# Reading an antibody interface on RsfS, edit by edit

The surface this antibody covered ran across helices, strands and loops, mixing acidic side chains with aromatic and aliphatic ones. It belonged to RsfS, the bacterial ribosomal silencing factor. Every structure and outcome here came from computation, and none from experiment.

The target: MQGTELQQFVIDKLEDSKAQDIVSIDVRGKSNITDCMVICTGTSNRHLMSVAHNLVDDCREAGIMPLGVEGQGISDWIIVDLGELMVHVMQEDSRRMYELEKLWS

The starting antibody Fv: VH: QVQLVQSGAEVKKPGASVKVSCKASGYTSLLDLYNWMRQAPGQGLEWMGWILRVFGKTTYADKFQGRVTFTLDTSISTAYMELSRLRSDDTAVYYCARNNFFTPIPMEYWGQGTLVTVSS VL: DVVMTQSPLSLPVTLGQPASISCRSSQSLVAPSGRNYLHWYLQKPGQSPQLLIYLASNRYSGVPDRFSGSGSGTDFTLKISRVEAEDVGVYYCMQGVQIPGTFGQGTKLEIK

A model of the two together, with the target as the first chain:
């Protein structure tokens, strides 16, 4: 599962977990870390953990092995690294403050 | 434990540039946020900006925009602050500070400070 | 820019007595989460600043329980229940709700 199929799979799973304001940003040619950023908002630290946990489980069930997860535990910002796709699960405060999507708008 | 060790004091002439290093030891992550502050003699703290390790995203306070550059060398866990076209009122102790978590705990760890003296 | 105003700027205190420092902001420090992005730092003589209180009222790890923070919106207070000799230094409030982050002028606490 790669490219736009992987993006849509991830977006669908984030929606299933009730993540808010899901945005996908193509960063090819703008970043050497990944091809795509998917950014979403959780409503609490517990919700962020649930969204990230569910996504990791859903990826594993689909045969997609995450390269890493950062910010596990009680956090305002969790990253799920899928290689070609990097998922950012953020509280509103952090999303507003760091404005990641504006870097590549 | 996280420690931040800064480069030594510098004496510069007006118009020159200075580059201060801030080497981190201990835990690191993609969301390490390096803040830079300064403190003029007998004055309070002034925030200069930050660099977020993820993609090297920089944010500069308007006052320093165009004169300051933040960079990271992640291979040696070192952040840099370069201030150009120095003036005598840039004489200050310069601090780096880092968040250790993806949380709203700001500037949890501080370097020891670097005195930059600008004199003619 | 959010202006942070501390009072008093100089605070002589008798050892063992309480101390109170006020911090006011020109704008609300409440973020969308409802949290107050107001932090307190202590800079002891000859040292770097160290974090005491974050998000108005949360005591940082290792900070003695005689330190407490309170307040919301635009008015915040740091209290020391019984001042000890090691508490001498300059106290700064700092807002992190918007860029640029800004500090108060500092309150110099001294033992009289």
């Amino acid at each position: 599962m790669q490219g736009t199929e992987l993006q849509q799979f991830v977006i669908d799973k984030l929606e299933d977990s009730k993540a808010q304001d899901i945005v996908s940003i193509d960063v090819r040619g703008k970043s050497n870390i990944t091809d795509c950023m998917v950014i979403c908002t959780g409503t609490s630290n517990r919700h962020l953990m649930s969204v990230a946990h569910n996504l990791v489980d859903d990826c594993r069930e689909a045969g997609i092995m995450p390269l890493g997860v950062e910010g596990q535990g009680i956090s305002d910002w969790i990253i799920v690294d899928l290689g070609e796709l990097m998922v950012h699960v953020m509280q509103e405060d952090s999303r507003r403050m760091y404005e990641l999507e504006k870097l590549w708008s | 434990q996280v420690q931040l060790v800064q480069s030594g004091a510098e004496v510069k002439k007006p118009g020159a540039s200075v580059k201060v290093s801030c080497k981190a030891s201990g835990y690191t992550s993609l969301l390490d946020l390096y803040n830079w502050m300064r403190q003029a003699p007998g004055q309070g703290l002034e925030w200069m900006g930050w660099i977020l390790r993820v993609f090297g995203k920089t944010t500069y306070a308007d006052k320093f925009q165009g004169r300051v550059t933040f960079t990271l060398d992640t291979s040696i866990s070192t952040a840099y602050m370069e201030l150009s076209r120095l003036r005598s009122d840039d004489t200050a102790v310069y601090y780096c500070a880092r968040n250790n978590f993806f949380t709203p705990i700001p500037m949890e760890y501080w370097g020891q400070g670097t005195l930059v003296t600008v004199s003619s | 820019d959010v202006v942070m105003t501390q009072s008093p700027l100089s605070l002589p205190v008798t050892l063992g007595q309480p101390a109170s420092i006020s911090c006011r902001s020109s704008q609300s420090l409440v973020a969308p989460s409802g949290r107050n992005y107001l932090h307190w730092y202590l800079q002891k003589p000859g040292q770097s600043p160290q974090l005491l209180i974050y998000l108005a009222s949360n005591r940082y790890s290792g900070v003695p329980d005689r330190f407490s923070g309170s307040g919301s919106g635009t008015d915040f207070t740091l209290k020391i229940s019984r001042v000890e000799a090691e508490d001498v230094g300059v106290y700064y409030c700092m807002q992190g709700v918007q860029i640029p982050g800004t500090f108060g002028q500092g309150t110099k606490l001294e033992i009289k």

H: and L: mark heavy- and light-chain residues, and target residues carry no prefix. Numbering is sequential along each chain, rather than following an antibody scheme. Each step was made from, and compared with, the best design so far, called the parent.

## 1. H:Lys57 and L:Tyr37

We began with H:lysine 57 to glutamine and L:tyrosine 37 to lysine. The original lysine rested against Leu103, while the tyrosine touched Asp93 and hydrogen-bonded to it. The pair was predicted to be deleterious and was dropped. No reliable pose emerged, and neither edit could be blamed alone.

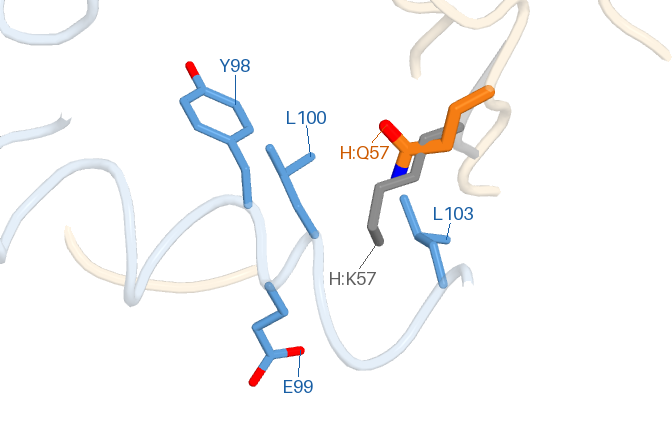
H:lysine 57 to glutamine, with the old side chain gray, the new one orange, and target residues Tyr98, Glu99, Leu100 and Leu103 blue. Here and below, any dashes link polar atoms that lie close in one sampled model; a bond that most other predictions lack is treated as absent in the text.

## 2. H:Leu31 and L:Arg35

Next came H:leucine 31 to proline with L:arginine 35 to serine. The leucine lay against Trp77 and Ile79, and the arginine formed salt bridges with Asp76 and Asp93 and a hydrogen bond with Gln91. Together, the edits were predicted to diminish binding sharply. The new arrangement was uncertain, but lost charge pairing or a proline-distorted loop could have been responsible.

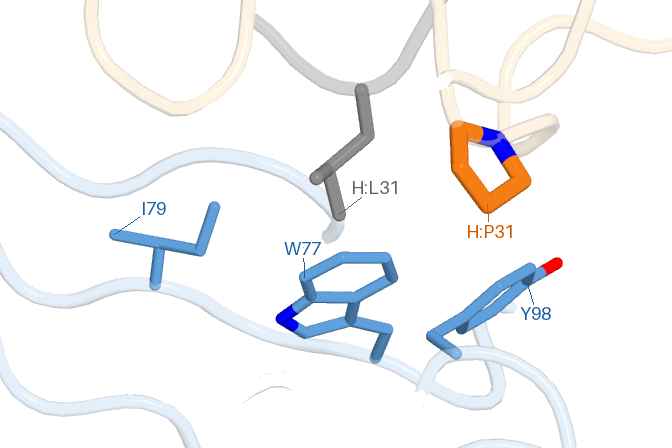
H:leucine 31 to proline, beside Trp77, Ile79 and Tyr98.

## 3. L:Ala31

In the first light-chain binding loop, CDR-L1, L:alanine 31 to glutamate replaced a small residue that sat against Asp93. By the model, this variant was far less likely to bind. It could not be placed with confidence, plausibly because a larger, negative side chain crowded and repelled the aspartate.

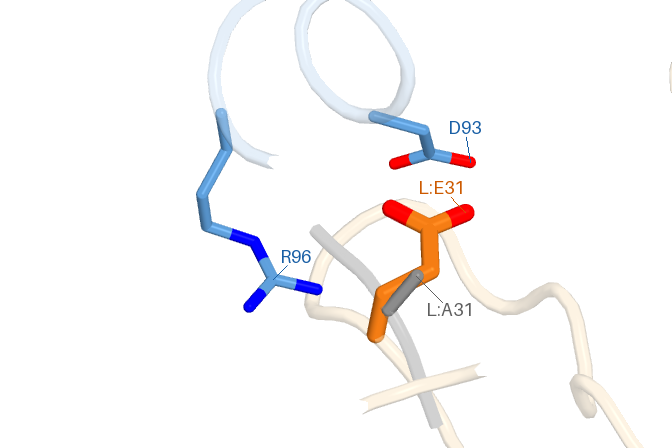
L:alanine 31 to glutamate, laid onto the parent's pose near Asp93 and Arg96.

## 4. L:Pro32

One position along, L:proline 32 to lysine removed a ring that leaned on Glu92 and Arg96. This was predicted to be very damaging. Without a trustworthy pose, we could only suppose that the loop lost rigidity or that Arg96 repelled the lysine.

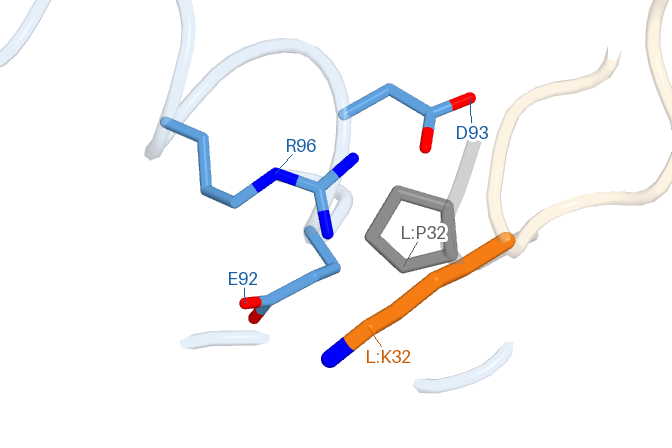
L:proline 32 to lysine, with Glu92, Asp93 and Arg96.

## 5. L:Ser33

The edit L:serine 33 to leucine changed a residue that hydrogen-bonded to Asp93 through both backbone and side chain. It was predicted to be strongly deleterious. The new contacts were unresolved, but leucine had no hydroxyl to offer Asp93, which probably mattered.

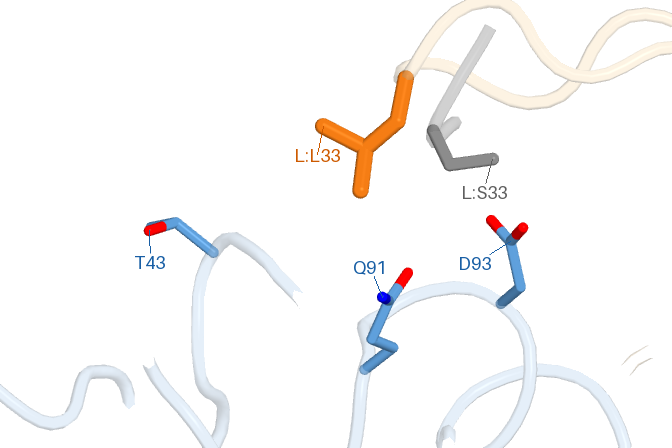
L:serine 33 to leucine, laid onto the parent's pose near Thr43, Gln91 and Asp93.

## 6. L:Ser33

With L:serine 33 to glutamine, that same partner of Asp93 became a longer polar residue. The edit was predicted to diminish binding greatly, and it left the pose in doubt. The ability to hydrogen-bond was apparently not enough without serine's short reach.

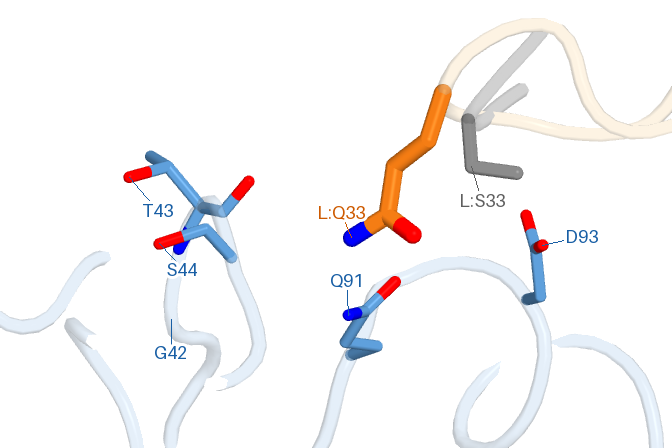
L:serine 33 to glutamine, laid onto the parent's pose near Thr43, Ser44, Gln91 and Asp93.

## 7. L:Tyr37

Here L:tyrosine 37 to leucine replaced the ring and hydroxyl that met Asp93. The variant was much less likely to bind, by the model. Its placement was unclear, though a shorter, nonpolar side chain presumably made a poor partner for the carboxylate.

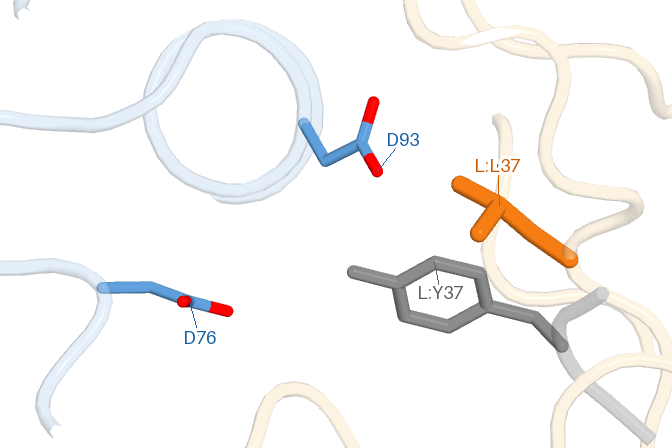
L:tyrosine 37 to leucine, beside Asp76 and Asp93.

## 8. L:Ser33

The edit L:serine 33 to arginine put a positive charge where the serine had hydrogen-bonded to Asp93. It was predicted to be severely damaging, and no dependable pose was found. Leucine, glutamine and arginine were all larger than serine, suggesting that size and bonding geometry mattered more than charge. The starting design remained the parent.

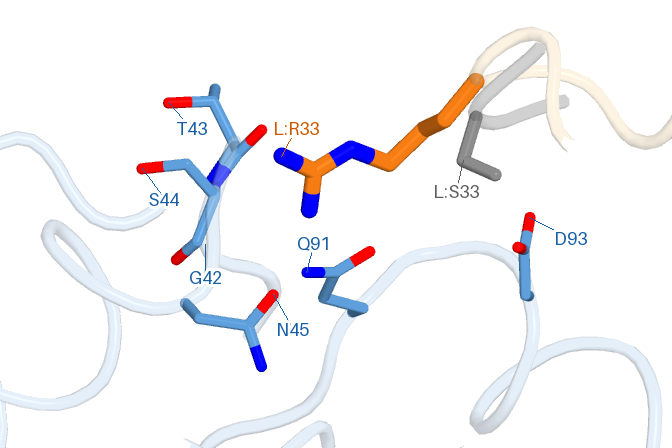
L:serine 33 to arginine, laid onto the parent's pose near Thr43, Asn45, Gln91 and Asp93.

## 9. H:Phe55 and H:Phe102

On the heavy chain, H:phenylalanine 55 to tyrosine came with H:phenylalanine 102 to serine. The former touched Ile33, Met37 and Trp104. The latter lay on Glu70 and Gly71, with its backbone hydrogen-bonded to Ser75 and Asp76. The pair was predicted to boost binding greatly, and both edits were carried forward.

H:Tyr55 kept its predecessor's neighbors, reached Met86, His88, Leu100 and Leu103, and hydrogen-bonded to His88. H:Ser102 gave up the ring's packing but kept the backbone bonds. Tyrosine seemed well suited to a hydrophobic patch containing a histidine, although neither edit was tested alone.

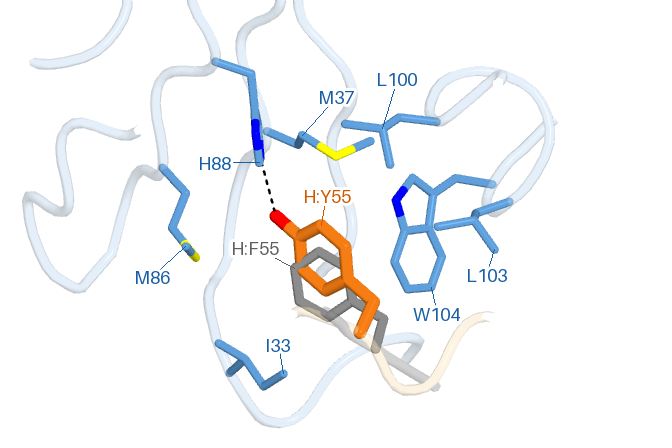
H:phenylalanine 55 to tyrosine, among Ile33, Met37, Met86, His88, Leu100, Leu103 and Trp104.

## 10. H:Leu52

Nearby, H:leucine 52 to histidine altered a residue in contact with Trp77. This was predicted to be deleterious, so the parent stood. The histidine only grazed Leu100, and its polar ring probably substituted poorly for leucine's hydrophobic contact.

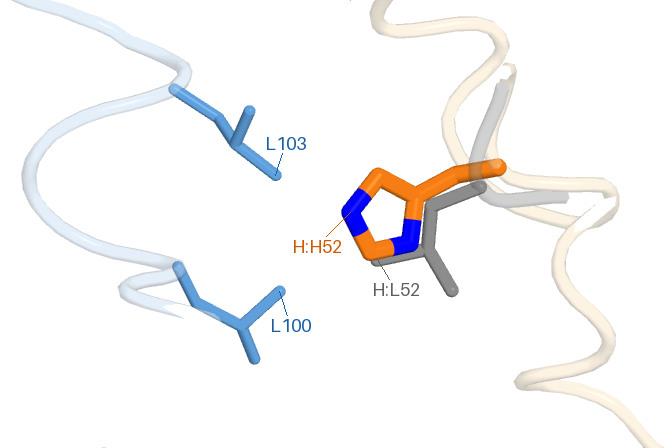
H:leucine 52 to histidine near Leu100 and Leu103, with the parent laid onto the new pose.

## 11. L:Gly101

In CDR-L3, L:glycine 101 to phenylalanine added a ring at a position with no consistent target contact. The edit was predicted to be advantageous and joined the parent. The ring settled against Met97, while L:Ile99 lost its own contact there. The aromatic face may have covered the methionine better.

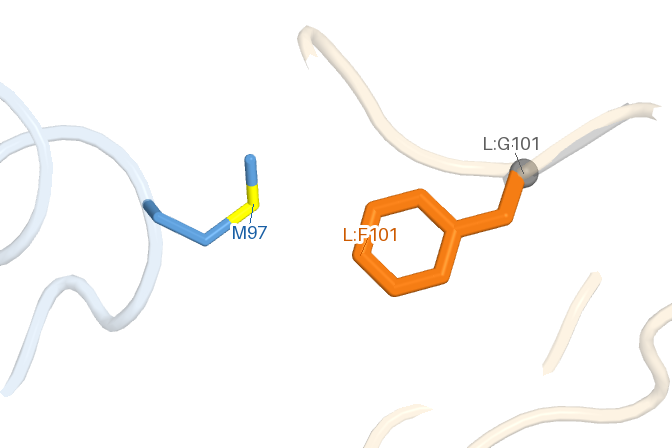
L:glycine 101 to phenylalanine, beside Met97.

## 12. H:Leu33

The edit H:leucine 33 to isoleucine moved the branch point of a side chain resting on Tyr98. By the model, this variant was more likely to bind, and it became the parent. The isoleucine still met Tyr98, and H:Lys57 gained a hydrogen bond to that tyrosine's backbone. The benefit may therefore have come through a small shift in the neighboring loop.

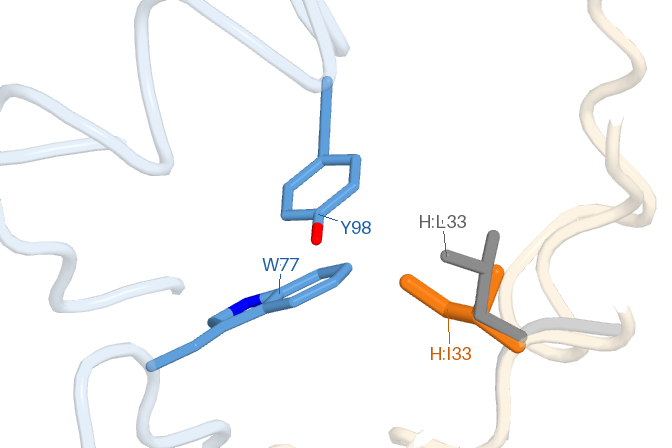
H:leucine 33 to isoleucine, with Trp77 and Tyr98.

## 13. H:Leu30

A matching exchange, H:leucine 30 to isoleucine, involved a residue touching Glu70 and Ile79. It was predicted to diminish binding and was not kept. The isoleucine reached only Glu70, and the bond from H:Lys57 to Tyr98 disappeared. Leucine's shape seemed the better fit for reaching Ile79.

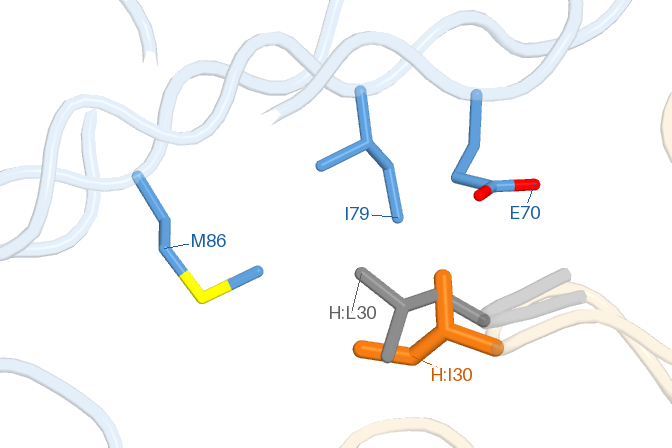
H:leucine 30 to isoleucine, with Glu70, Ile79 and Met86.

## 14. L:Ala31

Back in CDR-L1, L:alanine 31 to lysine made the small neighbor of Asp93 long and positive. This was predicted to be highly damaging and was discarded. The lysine merely brushed Asp76, Asp93 and Met97. H:Lys57 and H:Phe101 gained contacts, but H:Ser29 and H:Leu30 let go of Glu70, and H:Leu31 of Trp77. Since both charges had fared badly here, bulk was the likelier cause.

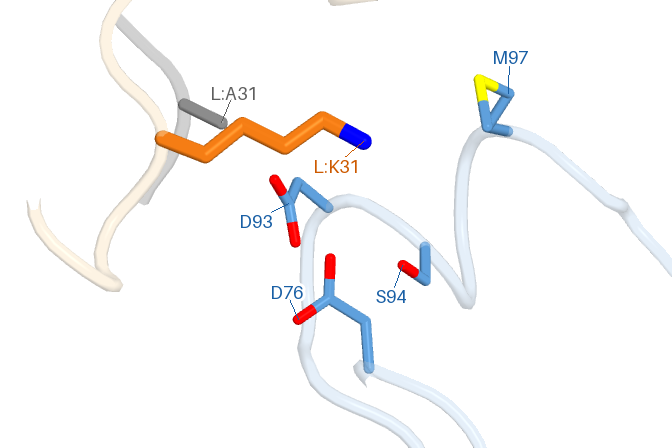
L:alanine 31 to lysine near Asp76, Asp93, Ser94 and Met97, with the parent laid onto the new pose.

## 15. H:Asn99

In CDR-H3, H:asparagine 99 to methionine changed a residue that scarcely reached Tyr98. The model made this variant far less likely to bind, and the parent stayed. Methionine engaged Tyr98 no better. H:Tyr55 picked up the target's Ile33, but H:Lys57 lost its bond to Tyr98 and L:Ala31 its contact with Asp93. These shifts did not fully explain so large an effect.

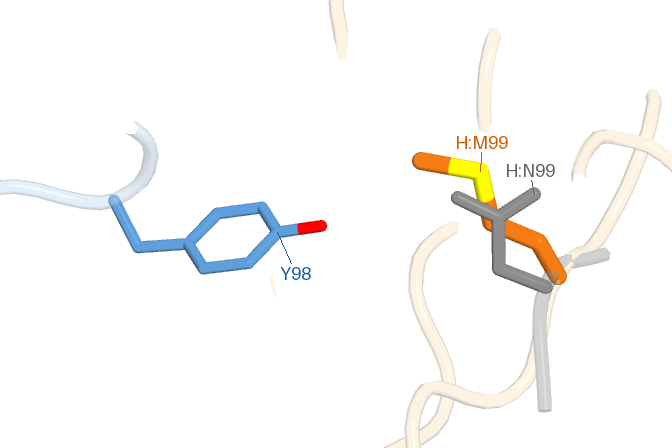
H:asparagine 99 to methionine, beside Tyr98.

## 16. H:Pro104 and L:Ala31

This step combined H:proline 104 to arginine with L:alanine 31 to glycine. The proline lightly touched Asp76, and the alanine sat against Asp93. The pair was predicted to be about neutral, leaving the parent unchanged.

The arginine lay against Asp76, while the glycine only skimmed Asp93. H:Thr103 gained a hydrogen bond to Asp76 and contact with Tyr98, and L:Pro32 reached Asp93. Meanwhile, H:Ser29 and H:Leu31 lost Glu70, and H:Lys57 lost its bond to Tyr98. Gains and losses may have cancelled.

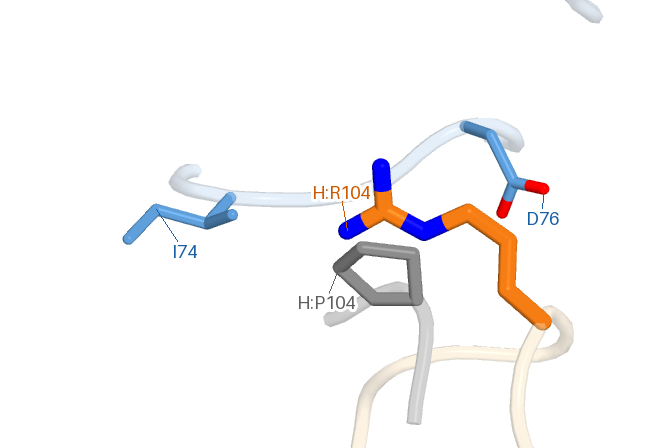
H:proline 104 to arginine, with Ile74 and Asp76.

## What RsfS asked of a binder

The best design came from step 12 and was, by the model, far more likely to bind than the start. It carried H:Ile33, H:Tyr55, H:Ser102 and L:Phe101.

Its sequence: VH: QVQLVQSGAEVKKPGASVKVSCKASGYTSLLDIYNWMRQAPGQGLEWMGWILRVYGKTTYADKFQGRVTFTLDTSISTAYMELSRLRSDDTAVYYCARNNFSTPIPMEYWGQGTLVTVSS VL: DVVMTQSPLSLPVTLGQPASISCRSSQSLVAPSGRNYLHWYLQKPGQSPQLLIYLASNRYSGVPDRFSGSGSGTDFTLKISRVEAEDVGVYYCMQGVQIPFTFGQGTKLEIK

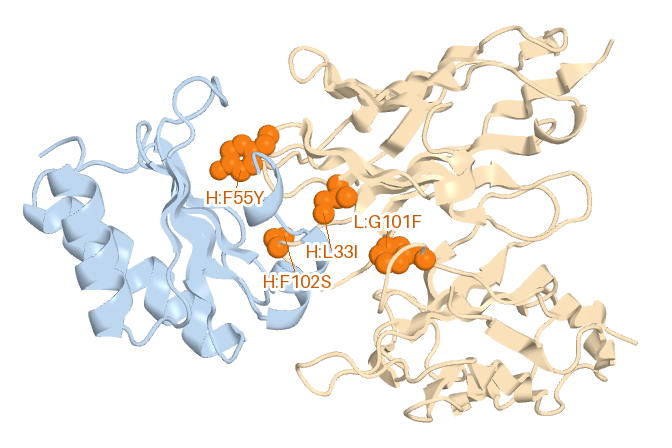
The whole final complex, with the target pale blue, the binder pale orange, and side chains that differ from the start as orange spheres.

Around Asp93, the predictions favored a closely fitted light-chain loop: a small residue like L:Ala31, the ring of L:Pro32, and hydroxyls from L:Ser33 and L:Tyr37. L:Arg35 supplied the complementary charge, though it was never edited alone.

On the hydrophobic surface, they favored aliphatic side chains of the right shape, with H:Leu30 and H:Leu31 at Ile79, and H:Ile33 and H:Leu52 at Tyr98. Aromatic rings completed the fit: H:Trp50 and L:Phe101 at Met97, H:Phe101 at Trp77 and Tyr98, and H:Tyr55 at His88. They argued against long side chains in place of L:Ala31 or L:Ser33, whatever the charge, against histidine for H:Leu52, and against methionine for H:Asn99.